Varying an antibody against an HPr family phosphocarrier protein

The target is an HPr family phosphocarrier protein from Eubacteriales: MVSKEFTINNELGLHMRPASLLSQMAAKYQSNITVKYNGKDFNCKSVMLLMTALIKKGSEIELVCDGPDEAEALEALSAFIDSGMGD

The starting antibody Fv, numbered sequentially along each chain: VH: EVQLVESGGGVVQPGRSLRLSCAASGFTFSDYIMHWVRQAPGKGPEWVAVILPDDSYKHSADSVKGRFTISRDNSFNTLYLQMNSLGPEDTAVYYCARTDLERSTKTVSIYFDFWGQGTLVTVSS VL: QSVLTQPPSVSGAPGQRVTISCTGSSSNIGGGNHVHWYQQLPGRAPKLLIFDNNNRPSGVPDRFSGSKSGTSASLAITGLQTEDEAYYYCQSYDVSINASVFGGGTKVTVL

Structure prediction before any mutation:
């Protein structure tokens, strides 16, 4: 199990486009991938669940990867989040 | 008391359109995630579409993508389903349903804590 | 047909225990997604019976219980009563199709 914290800087937060791209990328890995936010856990492979989190600009999240490819998943997803998730 | 009341079902010919409504009462409609779920005769339910409390996200099942549009009017506590290009495979009872994320344990999931009575849509020649 | 697989029927005498299986795959139940159960009485809408694998909403008797293991889940009804005669559906989320998914249903018959 590996994890990293992020501040979401997207002007519209984790809105549909970045959420869809993040979930599609997460779905490529075997590991369980979780976004922790406001005391709740959201399956990062589900665009539907990510959208229900209502993650806004300035929100702090924790990305948790747990499984056989957890290090690769965390590295790739961290780079994507840091790049602004296509915004 | 929570109530969800669907209307607008009926018998239509293939290729036609129909608009369903769901009147909500007994809860703060504007705070809830809403869905349409359908059930063909003799079969299990099939999720159709979801809409968040605001306009931030809507999504439909692949079987209806491009043909059905979910919408809501929070000032009238009403959920809608616009159904275009109907075919026989769309024959079902259509339920409106809600999700209460506050009841979920730590891991958030989508389940349907209340369902309406349903409205029947029949597509036949 | 249905993404989740359930037996078409189970039966038991009053007072007995029955179980209903729900079999999925790595893209739904096996991917860490919770399983929920609904009871549908004849002519009625489905009603939430179990959520998040094993939690009962208020008003659901404790003779209903759920469990999940691997890619499968199970609903157990102990002390079977005549009013338990209904269809039961399992439901989860499938990441590969980005949708809530249901089983085809199991008819419980009380003998």
């Amino acid at each position: 199990m590996v994890s990293k914290e992020f501040t979401i800087n997207n002007e519209l937060g984790l809105h549909m486009r970045p959420a869809s791209l993040l979930s599609q990328m997460a779905a490529k890995y075997q590991s369980n991938i979780t976004v922790k936010y406001n005391g709740k856990d959201f399956n990062c492979k589900s665009v539907m669940l990510l959208m229900t989190a209502l993650i806004k600009k300035g929100s702090e999240i924790e990305l948790v990867c747990d499984g056989p490819d957890e290090a690769e998943a965390l590295e790739a997803l961290s780079a994507f989040i840091d790049s602004g998730m296509g915004d | 008391e929570v109530q969800l009341v669907e209307s607008g079902g009926g018998v239509v010919q293939p290729g036609r359109s129909l608009r369903l409504s769901c009147a909500a009462s007994g809860f703060t409609f504007s705070d809830y995630i809403m869905h349409w779920v359908r059930q063909a005769p003799g079969k299990g339910p099939e999720w159709v579409a979801v809409i968040l409390p605001d306009d931030s996200y809507k999504h439909s099942a692949d079987s209806v993508k491009g043909r059905f549009t979910i919408s809501r009017d929070n000032s009238f506590n009403t959920l809608y389903l616009q159904m275009n290009s109907l075919g026989p495979e769309d024959t079902a009872v259509y339920y409106c349903a809600r999700t209460d994320l506050e009841r979920s344990t730590k891991t958030v999931s989508i389940y349907f804590d209340f369902w309406g009575q349903g409205t029947l849509v029949t597509v036949s020649s | 047909q249905s993404v989740l697989t359930q037996p078409p029927s189970v039966s038991g005498a009053p007072g007995q225990r029955v179980t209903i299986s729900c079999t999925g795959s790595s893209s739904n139940i096996g991917g860490g997604n919770h399983v929920h159960w609904y009871q549908q009485l004849p002519g009625r809408a489905p009603k939430l019976l179990i959520f998040d694998n094993n939690n009962r909403p208020s008003g659901v008797p404790d003779r209903f219980s759920g469990s999940k293991s691997g890619t499968s889940a199970s609903l157990a009804i102990t002390g079977l009563q005549t009013e338990d005669e209904a269809y039961y559906y399992c439901q989860s989320y499938d990441v590969s199709i980005n949708a809530s998914v249901f089983g085809g249903g199991t008819k419980v018959t009380v003998l």

All structures and outcomes here are computed, not measured, and real binding may differ.

Q: What happens with heavy-chain serine 56 to aspartate and tyrosine 57 to asparagine, plus light-chain glycine 31 and asparagine 98 both to aspartate?

A: Predicted affinity falls, so the starting design stays. Heavy-chain Tyr57 lies against the target's Met16, Met48 and Met51, a greasy patch that the smaller, polar asparagine only grazes. That loss may outweigh a new salt bridge from light-chain Asp31 to target Lys45.

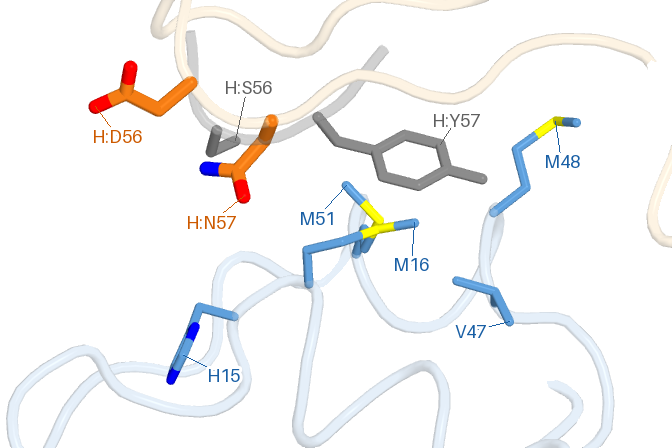
Heavy-chain tyrosine 57 to asparagine and serine 56 to aspartate by target Met16, Met48 and Met51, with old side chains gray, new ones orange and target residues blue. In every panel, a dashed line is a polar contact in that particular model; only those that persist from model to model count as bonds in the text.

Q: What about heavy-chain serine 56 to glycine and threonine 105 to valine?

A: The variant is far less likely to bind, by the model, and is dropped. No reliable complex emerges. Both original residues touch the target only lightly, so their contacts do not explain the drop.

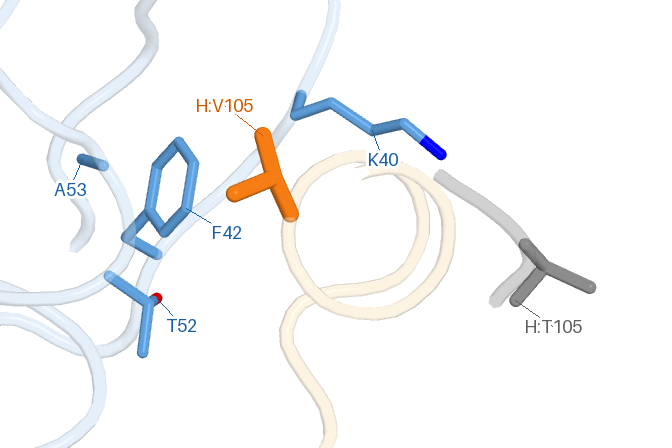
Heavy-chain threonine 105 to valine, overlaid on the earlier pose near target Lys40 and Phe42.

Q: How do light-chain tyrosine 93 to leucine and asparagine 98 to aspartate fare?

A: This pair is superior by the score and becomes the best design so far. In CDR-L3, Leu93 trades tyrosine's contacts with target Ser46 and Met48 for hydrophobic packing on Leu49. Where asparagine merely brushed the target, Asp98 hydrogen bonds to Ser46 and the backbone of Met48. A carboxylate suits the start of a helix, where backbone NH groups are exposed, though either substitution could be behind the gain.

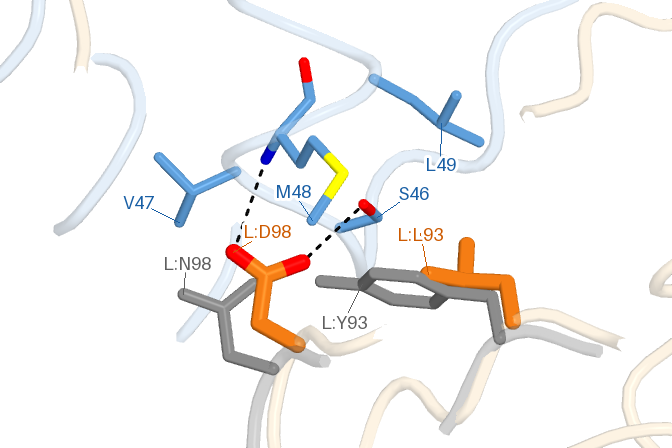
Light-chain tyrosine 93 to leucine and asparagine 98 to aspartate beside target Ser46, Met48 and Leu49.

Q: What comes of heavy-chain lysine 106 to serine with light-chain glycine 31 to alanine?

A: Predicted affinity holds about level, and neither is kept. Ser106 removes a positive charge near target Lys36 and retains the backbone hydrogen bond to Asp41, but gives up lysine's packing there. Ala31 adds a backbone hydrogen bond to target Asn43, while heavy-chain Tyr57 loses contact with target Val47. These shifts may cancel.

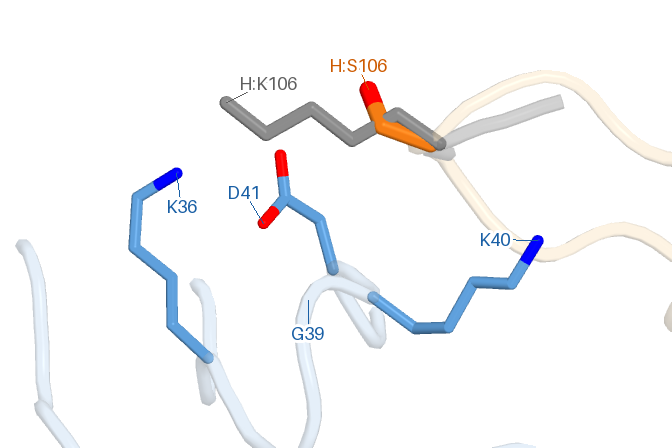
Heavy-chain lysine 106 to serine near target Lys36 and Asp41.

Q: What if heavy-chain lysine 106 and valine 108 both go to asparagine, with light-chain valine 95 to isoleucine and aspartate 98 to serine?

A: The variant is far inferior by the score and is set aside. Both heavy-chain positions, in CDR-H3, lose their backbone hydrogen bonds to target Asp41, and position 108 stops packing on Lys40. Ile95 still meets target Lys45, but Ser98 lacks aspartate's hydrogen bonds. Two anchors weaken together, so the blame cannot be divided.

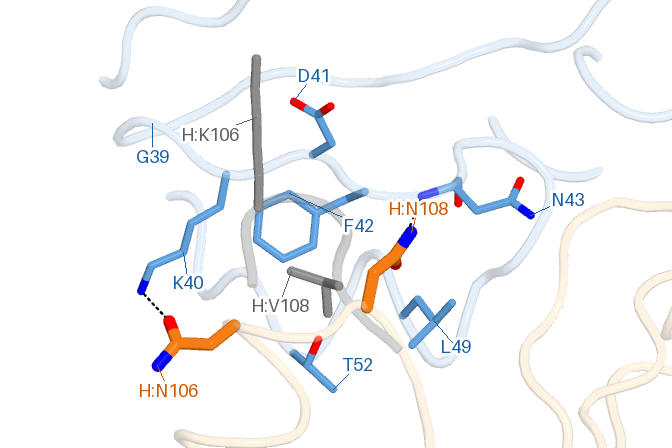
Heavy-chain valine 108 and lysine 106 to asparagine along target Lys40, Asp41, Phe42 and Asn43.

Q: And heavy-chain arginine 103 to proline and valine 108 to serine, with light-chain histidine 34 to tryptophan?

A: Predicted affinity falls steeply, and all three are discarded. Ser108 keeps the backbone bond to target Asp41 and contact with Phe42, but Pro103 now covers Lys40 instead. Trp34 makes no lasting contact, and light-chain Asp98 loses its bond to target Ser46. Valine, hydrophobic and strand-favoring, may fit this target strand better than serine.

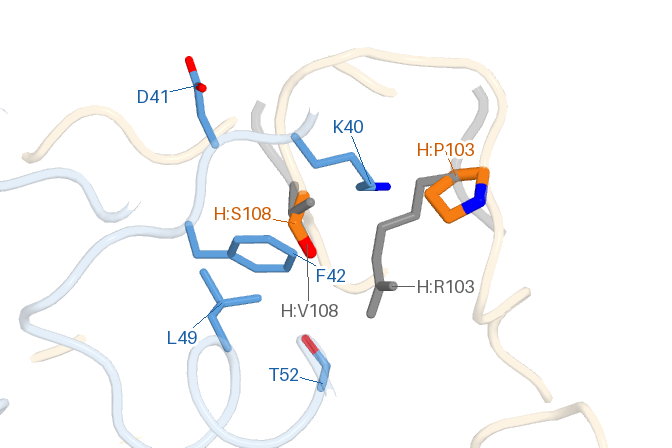
Heavy-chain valine 108 to serine and arginine 103 to proline near target Lys40, Asp41 and Phe42.

Q: Where do heavy-chain threonine 105 to methionine and light-chain leucine 93 to proline lead?

A: By the model, this variant is much less likely to bind, and it goes no further. It has no dependable placement on the target. Proline could distort the loop that reaches target Leu49, or Thr105, which only skims target Lys40, could help shape CDR-H3.

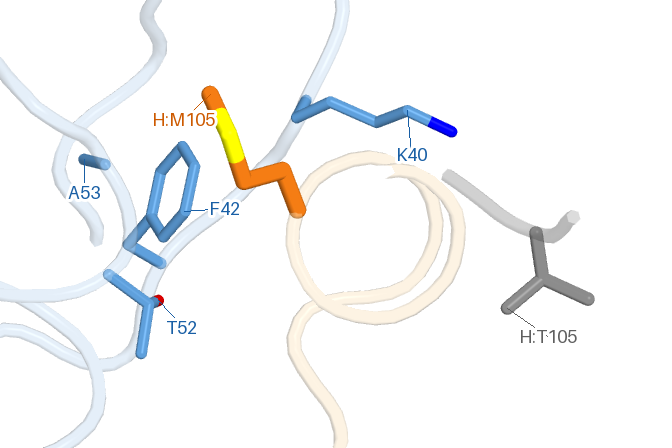
Heavy-chain threonine 105 to methionine, overlaid on the earlier pose near target Lys40 and Phe42.

Q: What about heavy-chain proline 53 to arginine and lysine 106 to serine, with light-chain glycine 31 to alanine and serine 100 to glutamate?

A: Predicted affinity rises, making this the best design so far. Ser106 and Ala31 again form backbone bonds to target Asp41 and Asn43. That pair was neutral by itself, which points to Arg53, Glu100 or the combination. Arg53 makes no lasting contact and Glu100 just grazes target Met48, so the effect may be indirect: light-chain Asp98 now also bonds to the backbone of target Val47.

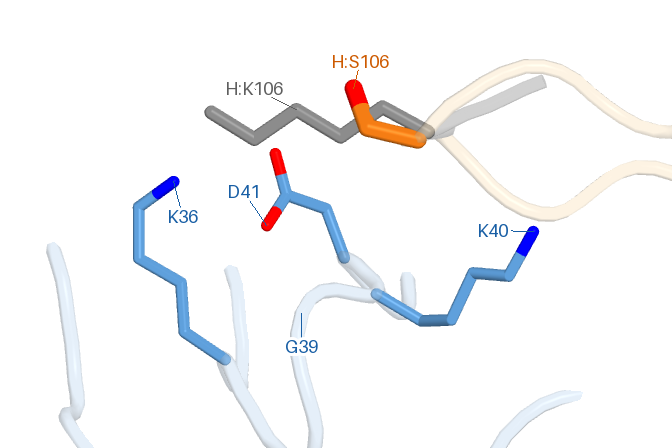
Heavy-chain lysine 106 to serine beside target Lys36, Lys40 and Asp41.

Q: How does the design take heavy-chain valine 108 to asparagine and serine 109 to glycine, with light-chain alanine 31 to glycine and aspartate 98 to serine?

A: It is far inferior by the score, so none is kept. Asn108 hardly reaches target Asp41 and Phe42, and heavy-chain Ser104 and Ser106 lose their backbone bonds to the same strand. Gly31 gives up the bond to target Asn43, and Ser98 lets go of the helix. The same two anchors appear to have slipped again.

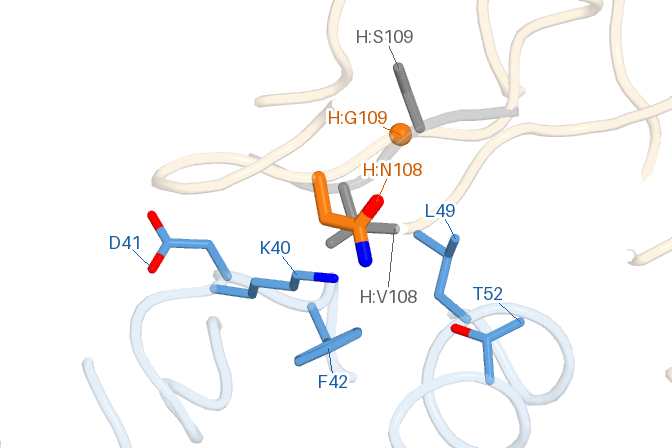
Heavy-chain valine 108 to asparagine and serine 109 to glycine near target Asp41, Phe42 and Leu49.

Q: What follows from heavy-chain serine 109 to glutamine and light-chain glycine 32 to aspartate?

A: Predicted affinity is essentially unchanged, and the best design so far stands. Asp32 settles against target Asn32, which glycine only brushed, while Gln109 loses a faint contact with target Leu49. Two hydrogen bonds elsewhere disappear, perhaps offsetting any gain.

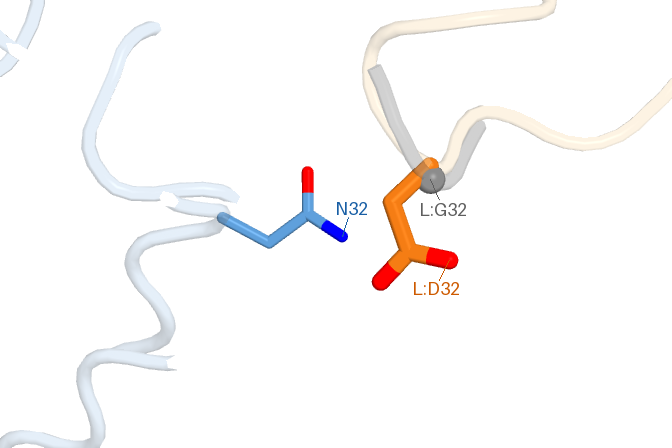
Light-chain glycine 32 to aspartate beside target Asn32.

Q: What about heavy-chain aspartate 54 to serine, with light-chain alanine 31 to asparagine and isoleucine 97 to threonine?

A: The variant is more likely to bind, by the model, and all three carry forward. In CDR-L1, Asn31 keeps the backbone bond to target Asn43 and adds another through its side-chain amide. Positions 54 and 97 make no lasting contact before or after, so Asn31 is the likeliest contributor, though it is not tested alone.

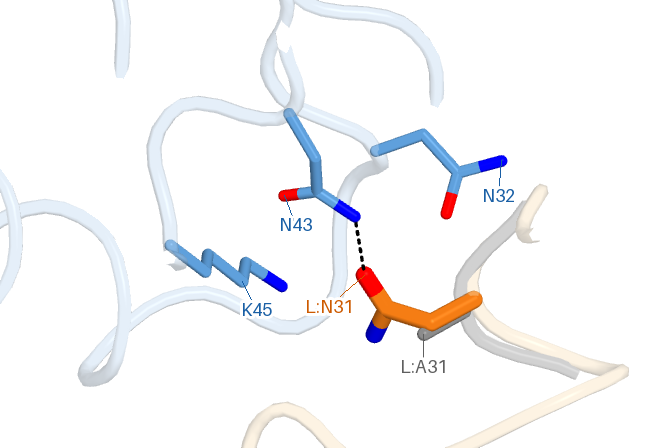
Light-chain alanine 31 to asparagine near target Asn32, Asn43 and Lys45.

Q: How do heavy-chain leucine 52 to serine, leucine 101 to phenylalanine and serine 106 to glycine do?

A: They are inferior by the score and are left behind. Phe101 still rests on target Thr52, and Gly106 retains the backbone bond to Asp41. The visible loss is Leu52's hydrophobic contact with target Met51, which little serine does not replace, although glycine may also loosen the loop.

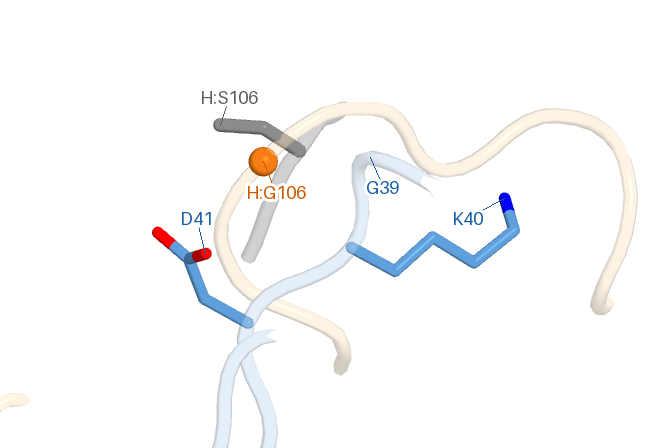
Heavy-chain serine 106 to glycine beside target Gly39, Lys40 and Asp41.

Q: What happens with heavy-chain tyrosine 57 to isoleucine and light-chain leucine 93 to lysine?

A: The variant is about as likely to bind, by the model, and is not adopted. Ile57 loses target Met16 and Val47 but still covers Met48 and Met51. Lys93 keeps contact with target Leu49, probably through its hydrocarbon stem, and adds Ser46. Both positions seem to allow alternatives that preserve the central packing.

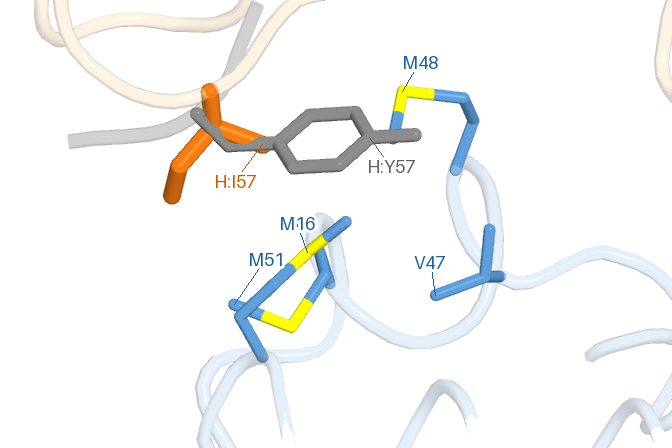
Heavy-chain tyrosine 57 to isoleucine by target Met16, Val47, Met48 and Met51.

Q: And heavy-chain valine 50 to tyrosine and threonine 107 to leucine, with light-chain asparagine 33 to arginine?

A: Predicted affinity falls sharply, and the variant is dropped. With no trustworthy complex to inspect, the cause is uncertain. Tyrosine may crowd the spot where Val50 meets target Met48, and arginine may break Asn33's hydrogen bond to target Asn43.

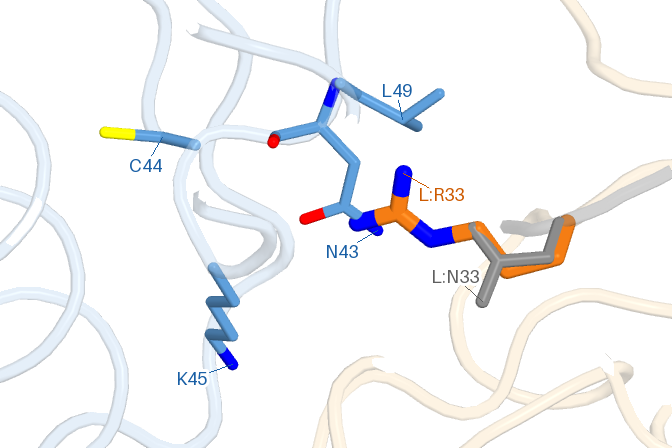
Light-chain asparagine 33 to arginine, overlaid on the earlier pose near target Asn43 and Lys45.

Q: What comes of heavy-chain tyrosine 57 to arginine and light-chain alanine 99 to asparagine?

A: The pair is inferior by the score and is not kept. Of tyrosine's four target partners, Arg57 holds only Met51, and Asn99 loses a slight contact with target Met48. Together with the asparagine and isoleucine variants, this suggests that position 57 prefers a hydrophobic side chain.

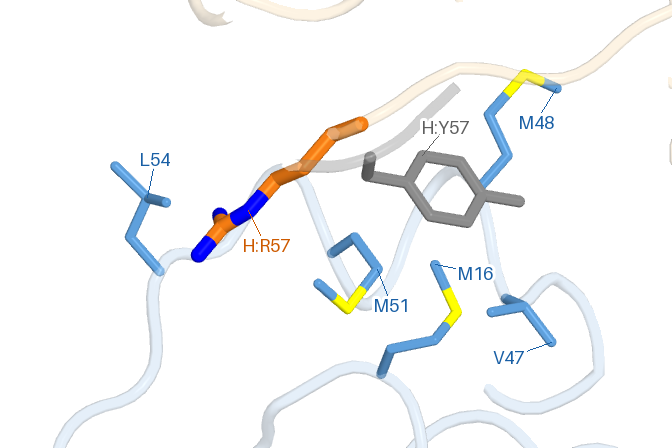
Heavy-chain tyrosine 57 to arginine by target Met16, Val47, Met48 and Met51.

The best design overall is far superior to the start by the score, with a confidently predicted interface. It carries heavy-chain Arg53, Ser54 and Ser106, and light-chain Asn31, Leu93, Thr97, Asp98 and Glu100.

Its sequence: VH: EVQLVESGGGVVQPGRSLRLSCAASGFTFSDYIMHWVRQAPGKGPEWVAVILRSDSYKHSADSVKGRFTISRDNSFNTLYLQMNSLGPEDTAVYYCARTDLERSTSTVSIYFDFWGQGTLVTVSS VL: QSVLTQPPSVSGAPGQRVTISCTGSSSNIGNGNHVHWYQQLPGRAPKLLIFDNNNRPSGVPDRFSGSKSGTSASLAITGLQTEDEAYYYCQSLDVSTDAEVFGGGTKVTVL

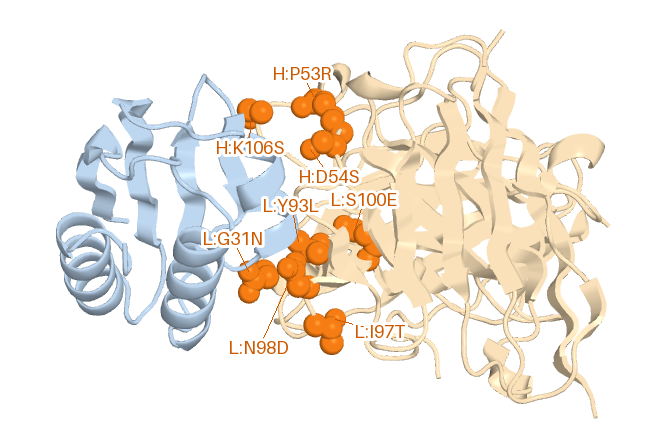
The final complex, with the target pale blue, the binder pale orange and side chains that differ from the start as orange spheres.

The predictions favor hydrophobic cover for the target's Met16 and its helix from Val47 to Thr52, supplied by heavy-chain Ile33, Val50, Leu52, Tyr57, Leu101 and Ile110 and light-chain Leu93. They also favor CDR-H3 backbone bonds along target Lys40 and Asp41, with a valine at heavy-chain 108 packing on Lys40 and Phe42. On the light chain, the preferred polar partners are Asp98 at the helix start by target Ser46, and Asn31 and Asn33 against target Asn43.

Since the substitutions came in groups, the cautions are inferences. The predictions argue against polar residues at heavy-chain 52, 57 and 108, hydrophobic replacements for heavy-chain Thr105, and serine at light-chain 98. Proline at light-chain 93 and bulky residues at heavy-chain 50 or light-chain 33 are also suspect.